A helical surface that mixes greasy side chains with long charged and amide groups poses an awkward problem: a binder has to cover the hydrocarbon without burying polar groups that have no partner. The surface here belonged to a YlbF family regulator from Clostridia, and the binder was a nanobody, numbered sequentially along its chain. Structures and gains or losses in binding all came from computation, and none was checked by experiment.

Target sequence: MSVSERAYELAKTLRESEEYRKYAEAKEKLQKDEENANMLQEFRRKQIELQIAEMAGEDIENCLEQLESIYQVLSMNPVVNEFLTAEYRLARLMTDVNRIIGEALDLWIDLDYVKKYMN

Starting nanobody: QVQLQESGGGLVQAGGSLRLSCAASGQTFGVYLMGWFRQAPGKEREFVALIDLSDGETYYADSVQGRFTISRDNAETTVYLQMNSLKPEDTAVYYCAAVEGFLLVSRDYTSYWGQGTQVTVSS

In silico complex, binder last:
């Protein structure tokens, strides 16, 4: 079976996973109410602002306080909280998938090194 | 496991323009932010511009807003920084940056940096 065929099987398994189904359902509910969607977009912008500050070596204390405050408000909303929970679980699954692929690629890099020496 | 290669730096007169490019290679499928930071001699590294690859949203430092434009190539993992109305204050080494991870839930992300390209703006 080719690499592409295995990748399509992985994509199908991910789409059928409990994590993805919960995420897709929560996202659909969230999008029915523009105010809930806008609150989450503000949270996303603050997360990016924090990342920018960290990468620049800036003091992130104020950004962390604002982000925590927004998160507390969002978590009290059942629809938004369901989405945040589902998104977190899906993100962890995707991190595990990326880790597995990354470890396998280190093995393939070693084989390319051996192949280079053999030529 | 993401390699970043900047190009397009150089010497330019004040009021001039330059276009920087950054090509990402390697395991880029998890990269969701790309952009530019800069560092002048004796100063701390500062943010210039970022683009969110998932929705195309752009972010700029106040000092470059309206003068610089970040964009991407839809077919490749390459981002561009169009720098117009350049000032001597824009003189710095410009670093491409990429962030791999999942945006909305976690600070568990990995950042990658290029080697930098020199931009010098003469008065």
């Amino acid at each position: 079976m080719s690499v592409s065929e295995r990748a399509y099987e992985l994509a199908k398994t991910l789409r059928e996973s409990e994590e993805y189904r919960k995420y897709a359902e929560a996202k659909e509910k969230l999008q029915k109410d523009e105010e809930n969607a806008n609150m989450l977009q503000e949270f996303r912008r603050k997360q990016i602002e924090l990342q920018i500050a960290e990468m620049a070596g800036e003091d992130i204390e104020n950004c962390l306080e604002q982000l925590e405050s927004i998160y507390q408000v969002l978590s009290m909303n059942p629809v938004v909280n369901e989405f945040l929970t589902a998104e977190y679980r899906l993100a962890r699954l995707m991190t595990d998938v990326n880790r597995i692929i990354g470890e396998a690629l280190d093995l393939w890099i070693d084989l390319d090194y051996v192949k280079k020496y053999m030529n | 496991q993401v390699q970043l290669q900047e190009s397009g730096g150089g010497l330019v007169q004040a009021g001039g323009s330059l276009r920087l490019s950054c090509a990402a290679s390697g395991q880029t499928f998890g990269v969701y932010l790309m952009g530019w930071f800069r560092q002048a001699p004796g100063k701390e590294r500062e943010f210039v511009a970022l683009i969110d690859l998932s929705d195309g949203e752009t972010y700029y430092a106040d000092s470059v807003q309206g003068r610089f434009t970040i964009s991407r190539d839809n077919a490749e993992t390459t981002v561009y920084l169009q720098m117009n109305s350049l000032k001597p204050e824009d003189t710095a080494v410009y670093y491409c940056a990429a962030v791999e991870g999942f945006l909305l839930v976690s600070r568990d992300y990995t950042s990658y940096w290029g080697q930098g390209t020199q931009v010098t703006v003469s008065s």

In the starting model, the nanobody's framework residues F37, F47 and W113 covered target I52, M55 and A56, with CDR2 alongside at I48 and I52. CDR3 stretched across the target from M55 to Y88 and A91, while F29 in CDR1 reached target N98. This design was the first baseline.

The first variant changed CDR3 with F102M, V105Y and R107K. F102 had packed against target E87 and A91, V105 against Y88, and R107 against L50 while forming a salt bridge with E54. Predicted binding was essentially unchanged. The methionine kept only A91, the tyrosine lay against target F43, and the lysine found no steady partner, so the salt bridge was either dispensable or compensated.

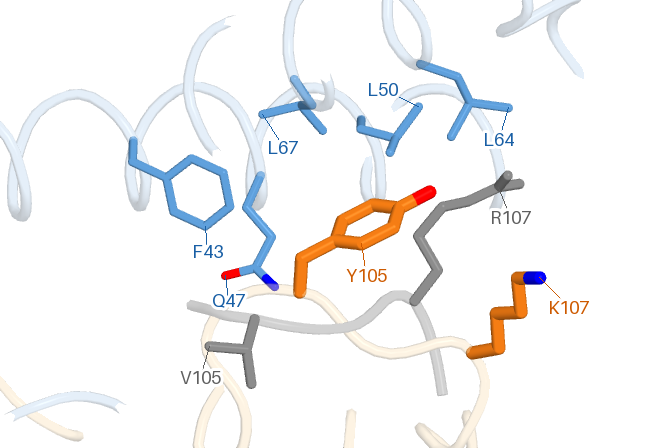
V105Y and R107K near target F43, Q47 and L50, with the old binder overlaid on the new pose; old side chains are gray, new ones orange and target residues blue. Here and below, any dashes link polar atoms that lie close in one sampled model; a bond that most other predictions lack is treated as absent in the text.

Next came D52L and D55N in CDR2, with L104P in CDR3. D52 had grazed target I48, D55 had no steady contact, and L104 had packed on R44 and E87 with a backbone hydrogen bond to Q47. This variant matched the baseline in silico. The new leucine settled on I48, the asparagine stayed free, and the proline rested on Q47 without the hydrogen bond. Gains and losses may have cancelled.

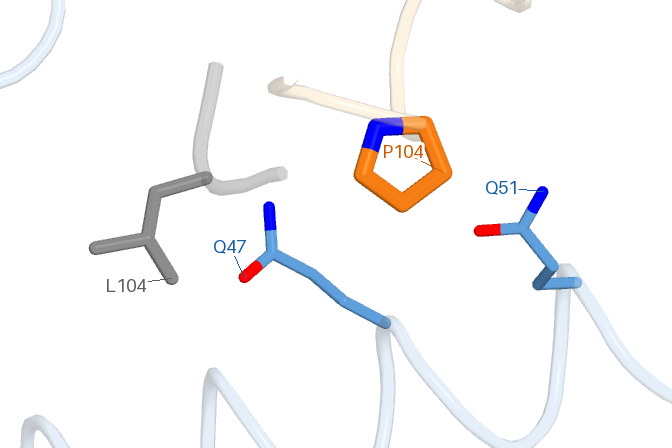
L104P beside target Q47 and Q51, with the old binder laid onto the new pose.

D55E, Y59F and L104N revisited the free D55 and the leucine on target R44 and E87, and also replaced the CDR2 tyrosine lying on I48. The complex was predicted to be about as stable as before. The glutamate found no partner, the phenylalanine covered target R45 and I48, and the asparagine retained only the backbone bond to Q47. The tyrosine's hydroxyl seemed to matter little.

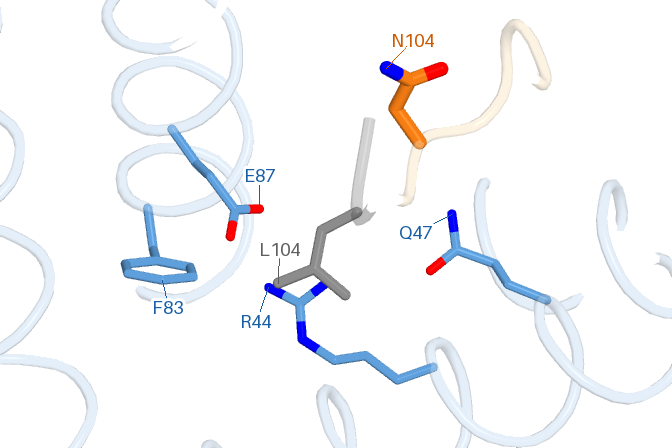
L104N among target R44, Q47, F83 and E87.

L104F, V105T and S106P altered consecutive CDR3 residues, of which L104 had touched target R44, Q47 and E87, V105 had touched Y88, and S106 had no steady contact. No real change in binding was predicted. The phenylalanine lay among target F43, L84, E87 and Y88, and the proline met Q47 and L67, but the threonine only skimmed Q47 and Y88. The extra aromatic packing brought no evident net benefit in this combination.

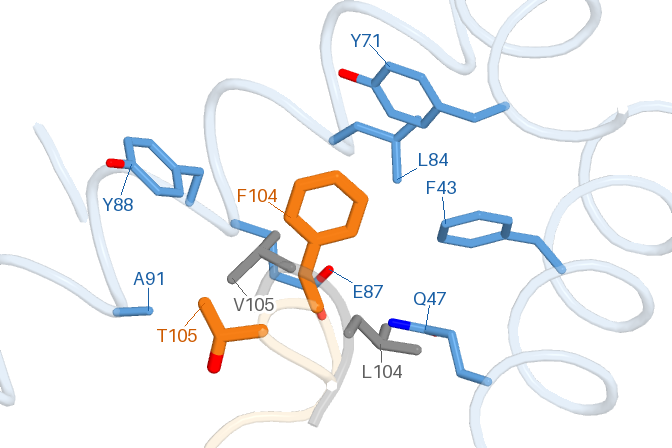
L104F and V105T with target F43, Q47, L84, E87 and Y88.

L33I in CDR1 was combined with D55S and S111T. L33 had just brushed target Q51 and S111 had brushed M55, while the binder's D55 was free. Again the variant kept level with the baseline in silico. The isoleucine packed on target I48 and Q51, the threonine packed on M55, and the serine stayed unengaged. These conservative edits were probably too small to matter.

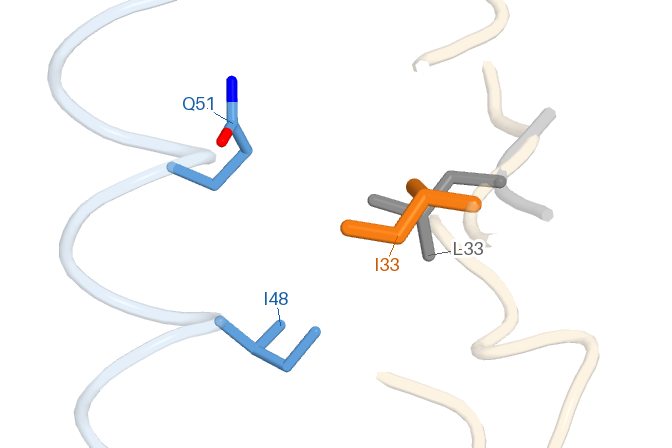
L33I next to target I48 and Q51.

Y32N, A97H and S111D replaced a CDR1 tyrosine that hydrogen-bonded to target Q51 and two small CDR3 residues at the edge of target M55. Together they were predicted to destabilize the complex. The pose shifted, with the histidine against Q51 and M55, the aspartate against M55, and the asparagine barely reaching R44. The binder's V99 lost M55, and F102 left A91 for R44 and Q47. Bulk and charge beside the methionine may have displaced the binder, though no edit was isolated.

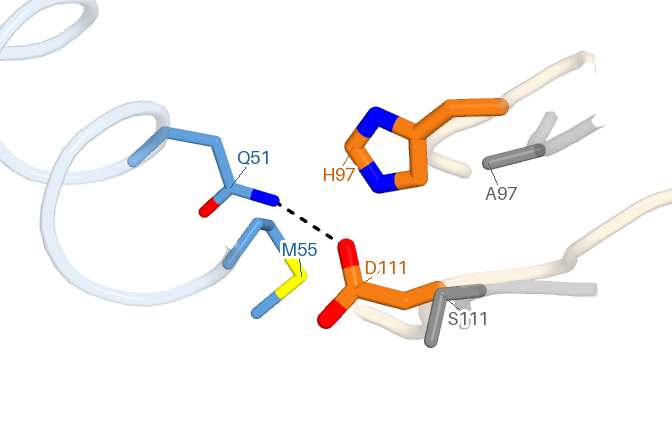
S111D and A97H beside target Q51 and M55.

Another variant carried Q27S, Y59W and F102W. Q27 had lightly touched target I101 and G102, Y59 had covered I48, and F102 had covered E87 and A91. Modelled binding held steady. The serine made no lasting contact, W59 spanned target I48 and I52, and W102 kept only A91. Both aromatic positions apparently had room for a larger ring but little use for it.

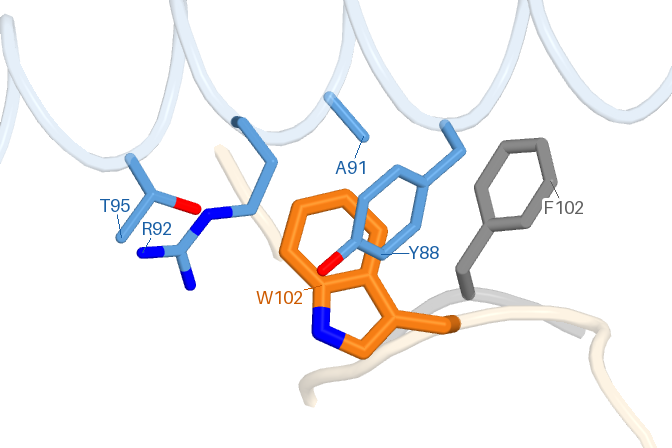
F102W near target Y88, A91, R92 and T95, with the old binder superposed on the new pose.

L50I in CDR2 came with S106I and Y109H in CDR3. The binder's L50 had packed on target I52, S106 had been unengaged, and Y109 had packed on Q51 and hydrogen-bonded to E54. This variant outperformed the baseline in silico and replaced it. I50 kept the I52 contact, while I106 nestled among target F43, L67, E68 and Y71. H109 packed on Q47 and Q51 and hydrogen-bonded to Q47, as did the backbone of V105. The binder's Y32 lost its bond to Q51, and R107 lost its bridge to E54. Filling a largely hydrophobic patch with isoleucine was a plausible source of the gain, but the edits were not separated.

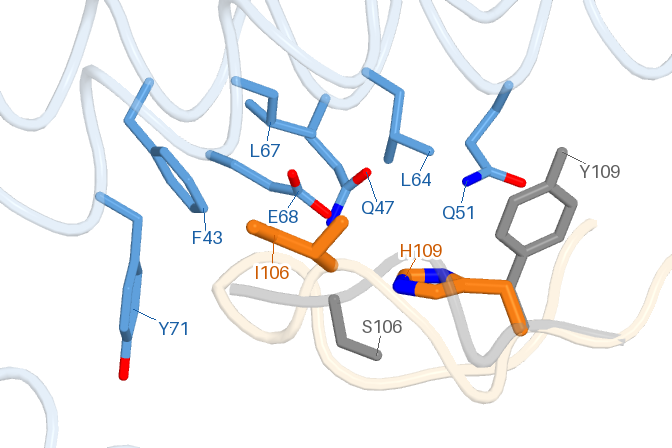
S106I and Y109H with target F43, Q47, Q51, L67, E68 and Y71, the old binder overlaid on the new pose.

On this baseline, L33Y, D55T and Y59I were tried together. L33 now packed on target I48 and Q51, D55 grazed Q41, and Y59 still lay on I48. The edits were predicted to diminish binding sharply. The model could not place the binder reliably, leaving no contacts to interpret. A tyrosine might have been too large for the space at position 33, but that was only conjecture.

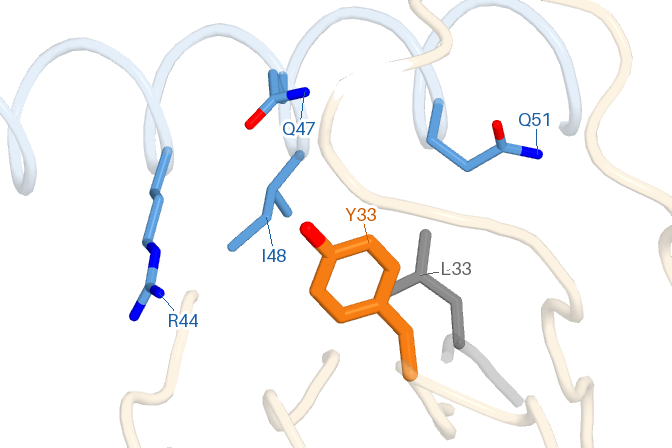
L33Y with target R44, Q47, I48 and Q51.

The next variant combined S54N, L104H and H109Y. S54 in CDR2 had no steady contact, L104 now sat among target L40, F43, F83, L84 and E87, and H109 held Q47 and Q51. It neither outperformed nor underperformed the baseline in silico. The asparagine stayed free, and H104 packed on target L84 and Y88. The restored tyrosine gave up Q47 for its earlier bond to E54, and Y32 regained Q51, so one polar network seemed to have been traded for another.

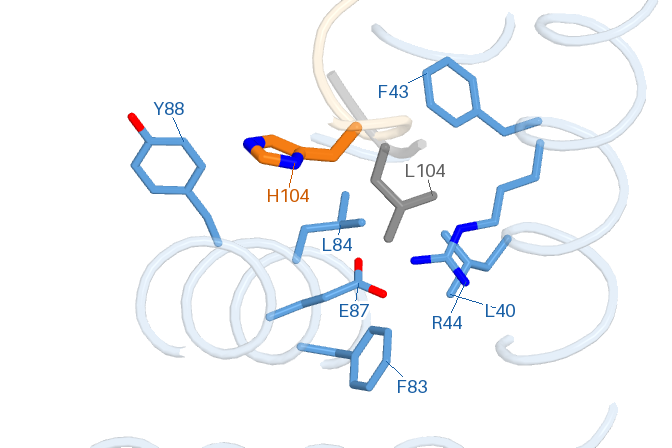
L104H among target L40, F43, R44, F83, L84, E87 and Y88.

L103I, L104I and S111N followed. L103 had packed on target R44 and Q47 with a backbone bond to Q47, L104 had occupied the pocket around F43 and L84, and S111 had rested on M55. Predicted stability hardly moved. I103 kept its contacts and added target I48, I104 touched F43, L84 and Y88, and N111 stayed on M55, while I106 lost Y71. Swapping leucine for its isomer seemed merely to redistribute the packing.

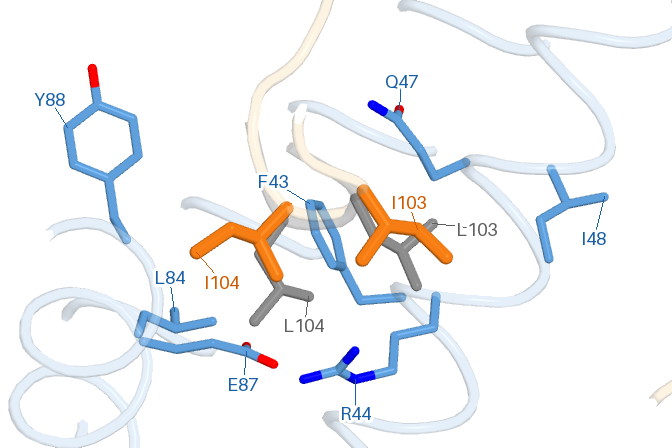
L104I and L103I with target F43, R44, Q47, I48, L84 and Y88.

Y59P, R107L and S111L replaced the tyrosine on target I48, an arginine that now barely reached L64, and the serine on M55. This variant underperformed the baseline in silico by a wide margin. The proline only skimmed target I48 and I52, L107 had no steady partner, and L111 packed on M55. Elsewhere the binder's F29 lost N98, E57 lost a salt bridge with R45, and L104 lost L40. Proline may have distorted the CDR2 strand, or leucine may have crowded M55.

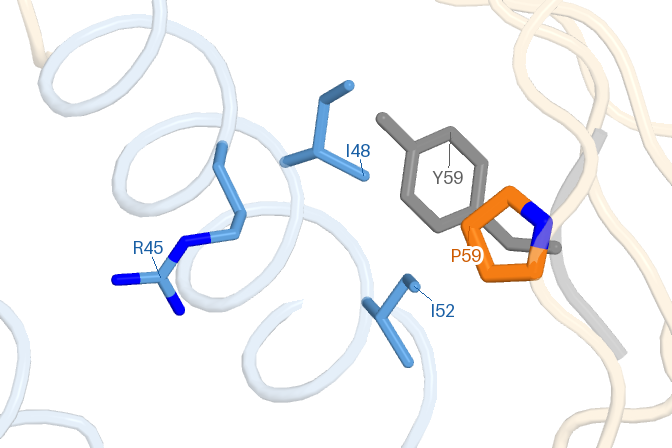
Y59P beside target R45, I48 and I52.

L104H was then made alone, replacing the leucine among target L40, F43, F83, L84 and E87. It was predicted to stabilize the complex and became the baseline. The histidine packed on L40, F43, R44, L84 and E87 and hydrogen-bonded to E87. The binder's F102 also met E87, and R107 formed a salt bridge with target E68. Imidazole probably suited this pocket because it could both pack and satisfy the carboxylate. That bond had been absent when L104H accompanied S54N and H109Y, suggesting that the benefit depended on the surrounding residues.

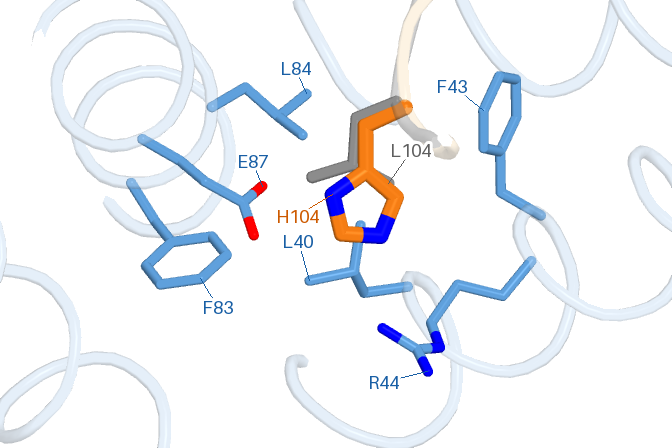
The single edit L104H with target L40, F43, R44, F83, L84 and E87.

Y59I was also tried alone, removing the ring from target I48. Predicted binding stayed about the same. The isoleucine packed on target I52 instead, and F102 lost E87. Position 59 thus seemed not to need an aromatic ring, which shifted suspicion for the earlier sharp loss toward L33Y or D55T, although the baseline had since changed.

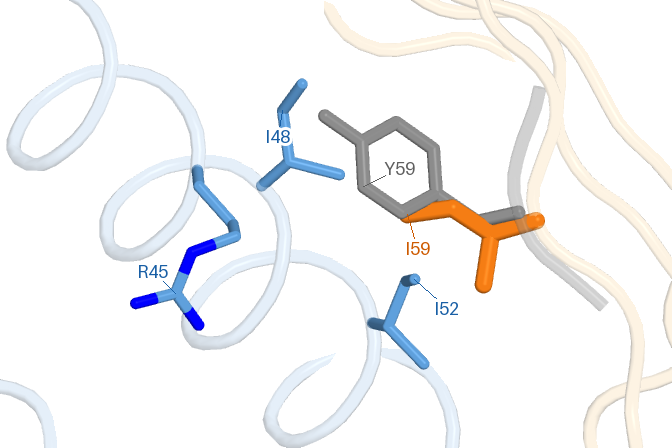
Y59I near target R45, I48 and I52.

Y32N was combined with E100K and D108G. Y32 by now only brushed target Q47 and Q51, and neither CDR3 acid had a steady contact. The variant was predicted to boost binding and was kept. N32 hydrogen-bonded to target R44, which lost its links to the binder's S54 and D55, while F102 gained R92 and lost E87. K100 and G108 made no steady contact, so any contribution was presumably through charge or loop flexibility. Y32N had also appeared in a destabilizing variant, and it could not be given sole credit here.

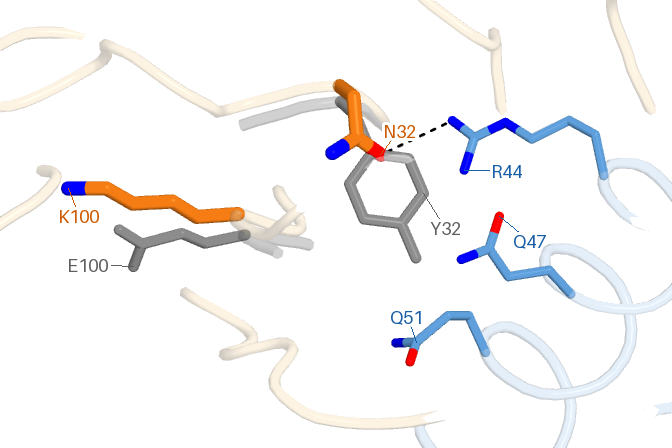
Y32N and E100K with target R44, Q47 and Q51.

That variant was the best of the run. Carrying Y32N, L50I, E100K, L104H, S106I, D108G and Y109H, it far outperformed the starting nanobody in silico and had a confidently predicted interface.

Final nanobody: QVQLQESGGGLVQAGGSLRLSCAASGQTFGVNLMGWFRQAPGKEREFVAIIDLSDGETYYADSVQGRFTISRDNAETTVYLQMNSLKPEDTAVYYCAAVKGFLHVIRGHTSYWGQGTQVTVSS

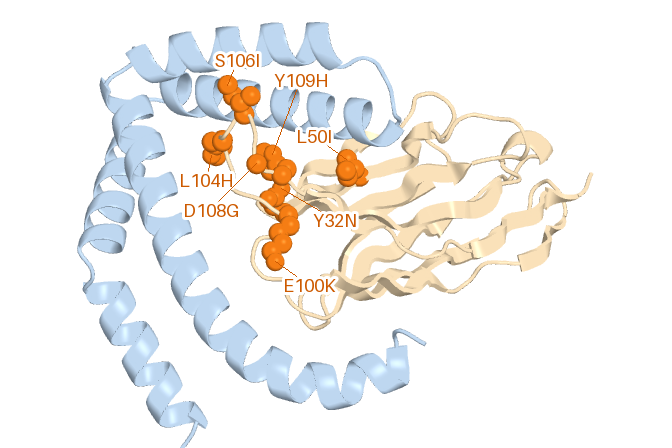
The final complex, with the target pale blue, the binder pale orange and side chains that differ from the start as orange spheres.

For this target, the predictions favored a hydrophobic cover over I48, I52, M55 and A56, supplied by the binder's L33, F37, F47, I50, Y59, V99 and W113, with F29 and F102 reaching the helix that carries A91 and N98. Within CDR3 they favored an aliphatic side chain at 106 against target F43, L67 and Y71, and a histidine at 104 able to pack while bonding to E87, the only improvement isolated as a single edit. The preferred models also gave target Q47 and R44 polar partners, through H109 and the V105 backbone for the former and N32 and D52 for the latter. Larger aromatics at 59 and 102 offered no predicted advantage. The edits to be wary of, each seen only in combination, were tyrosine at 33, proline at 59, and bulky or charged side chains at 97 and 111 beside target M55.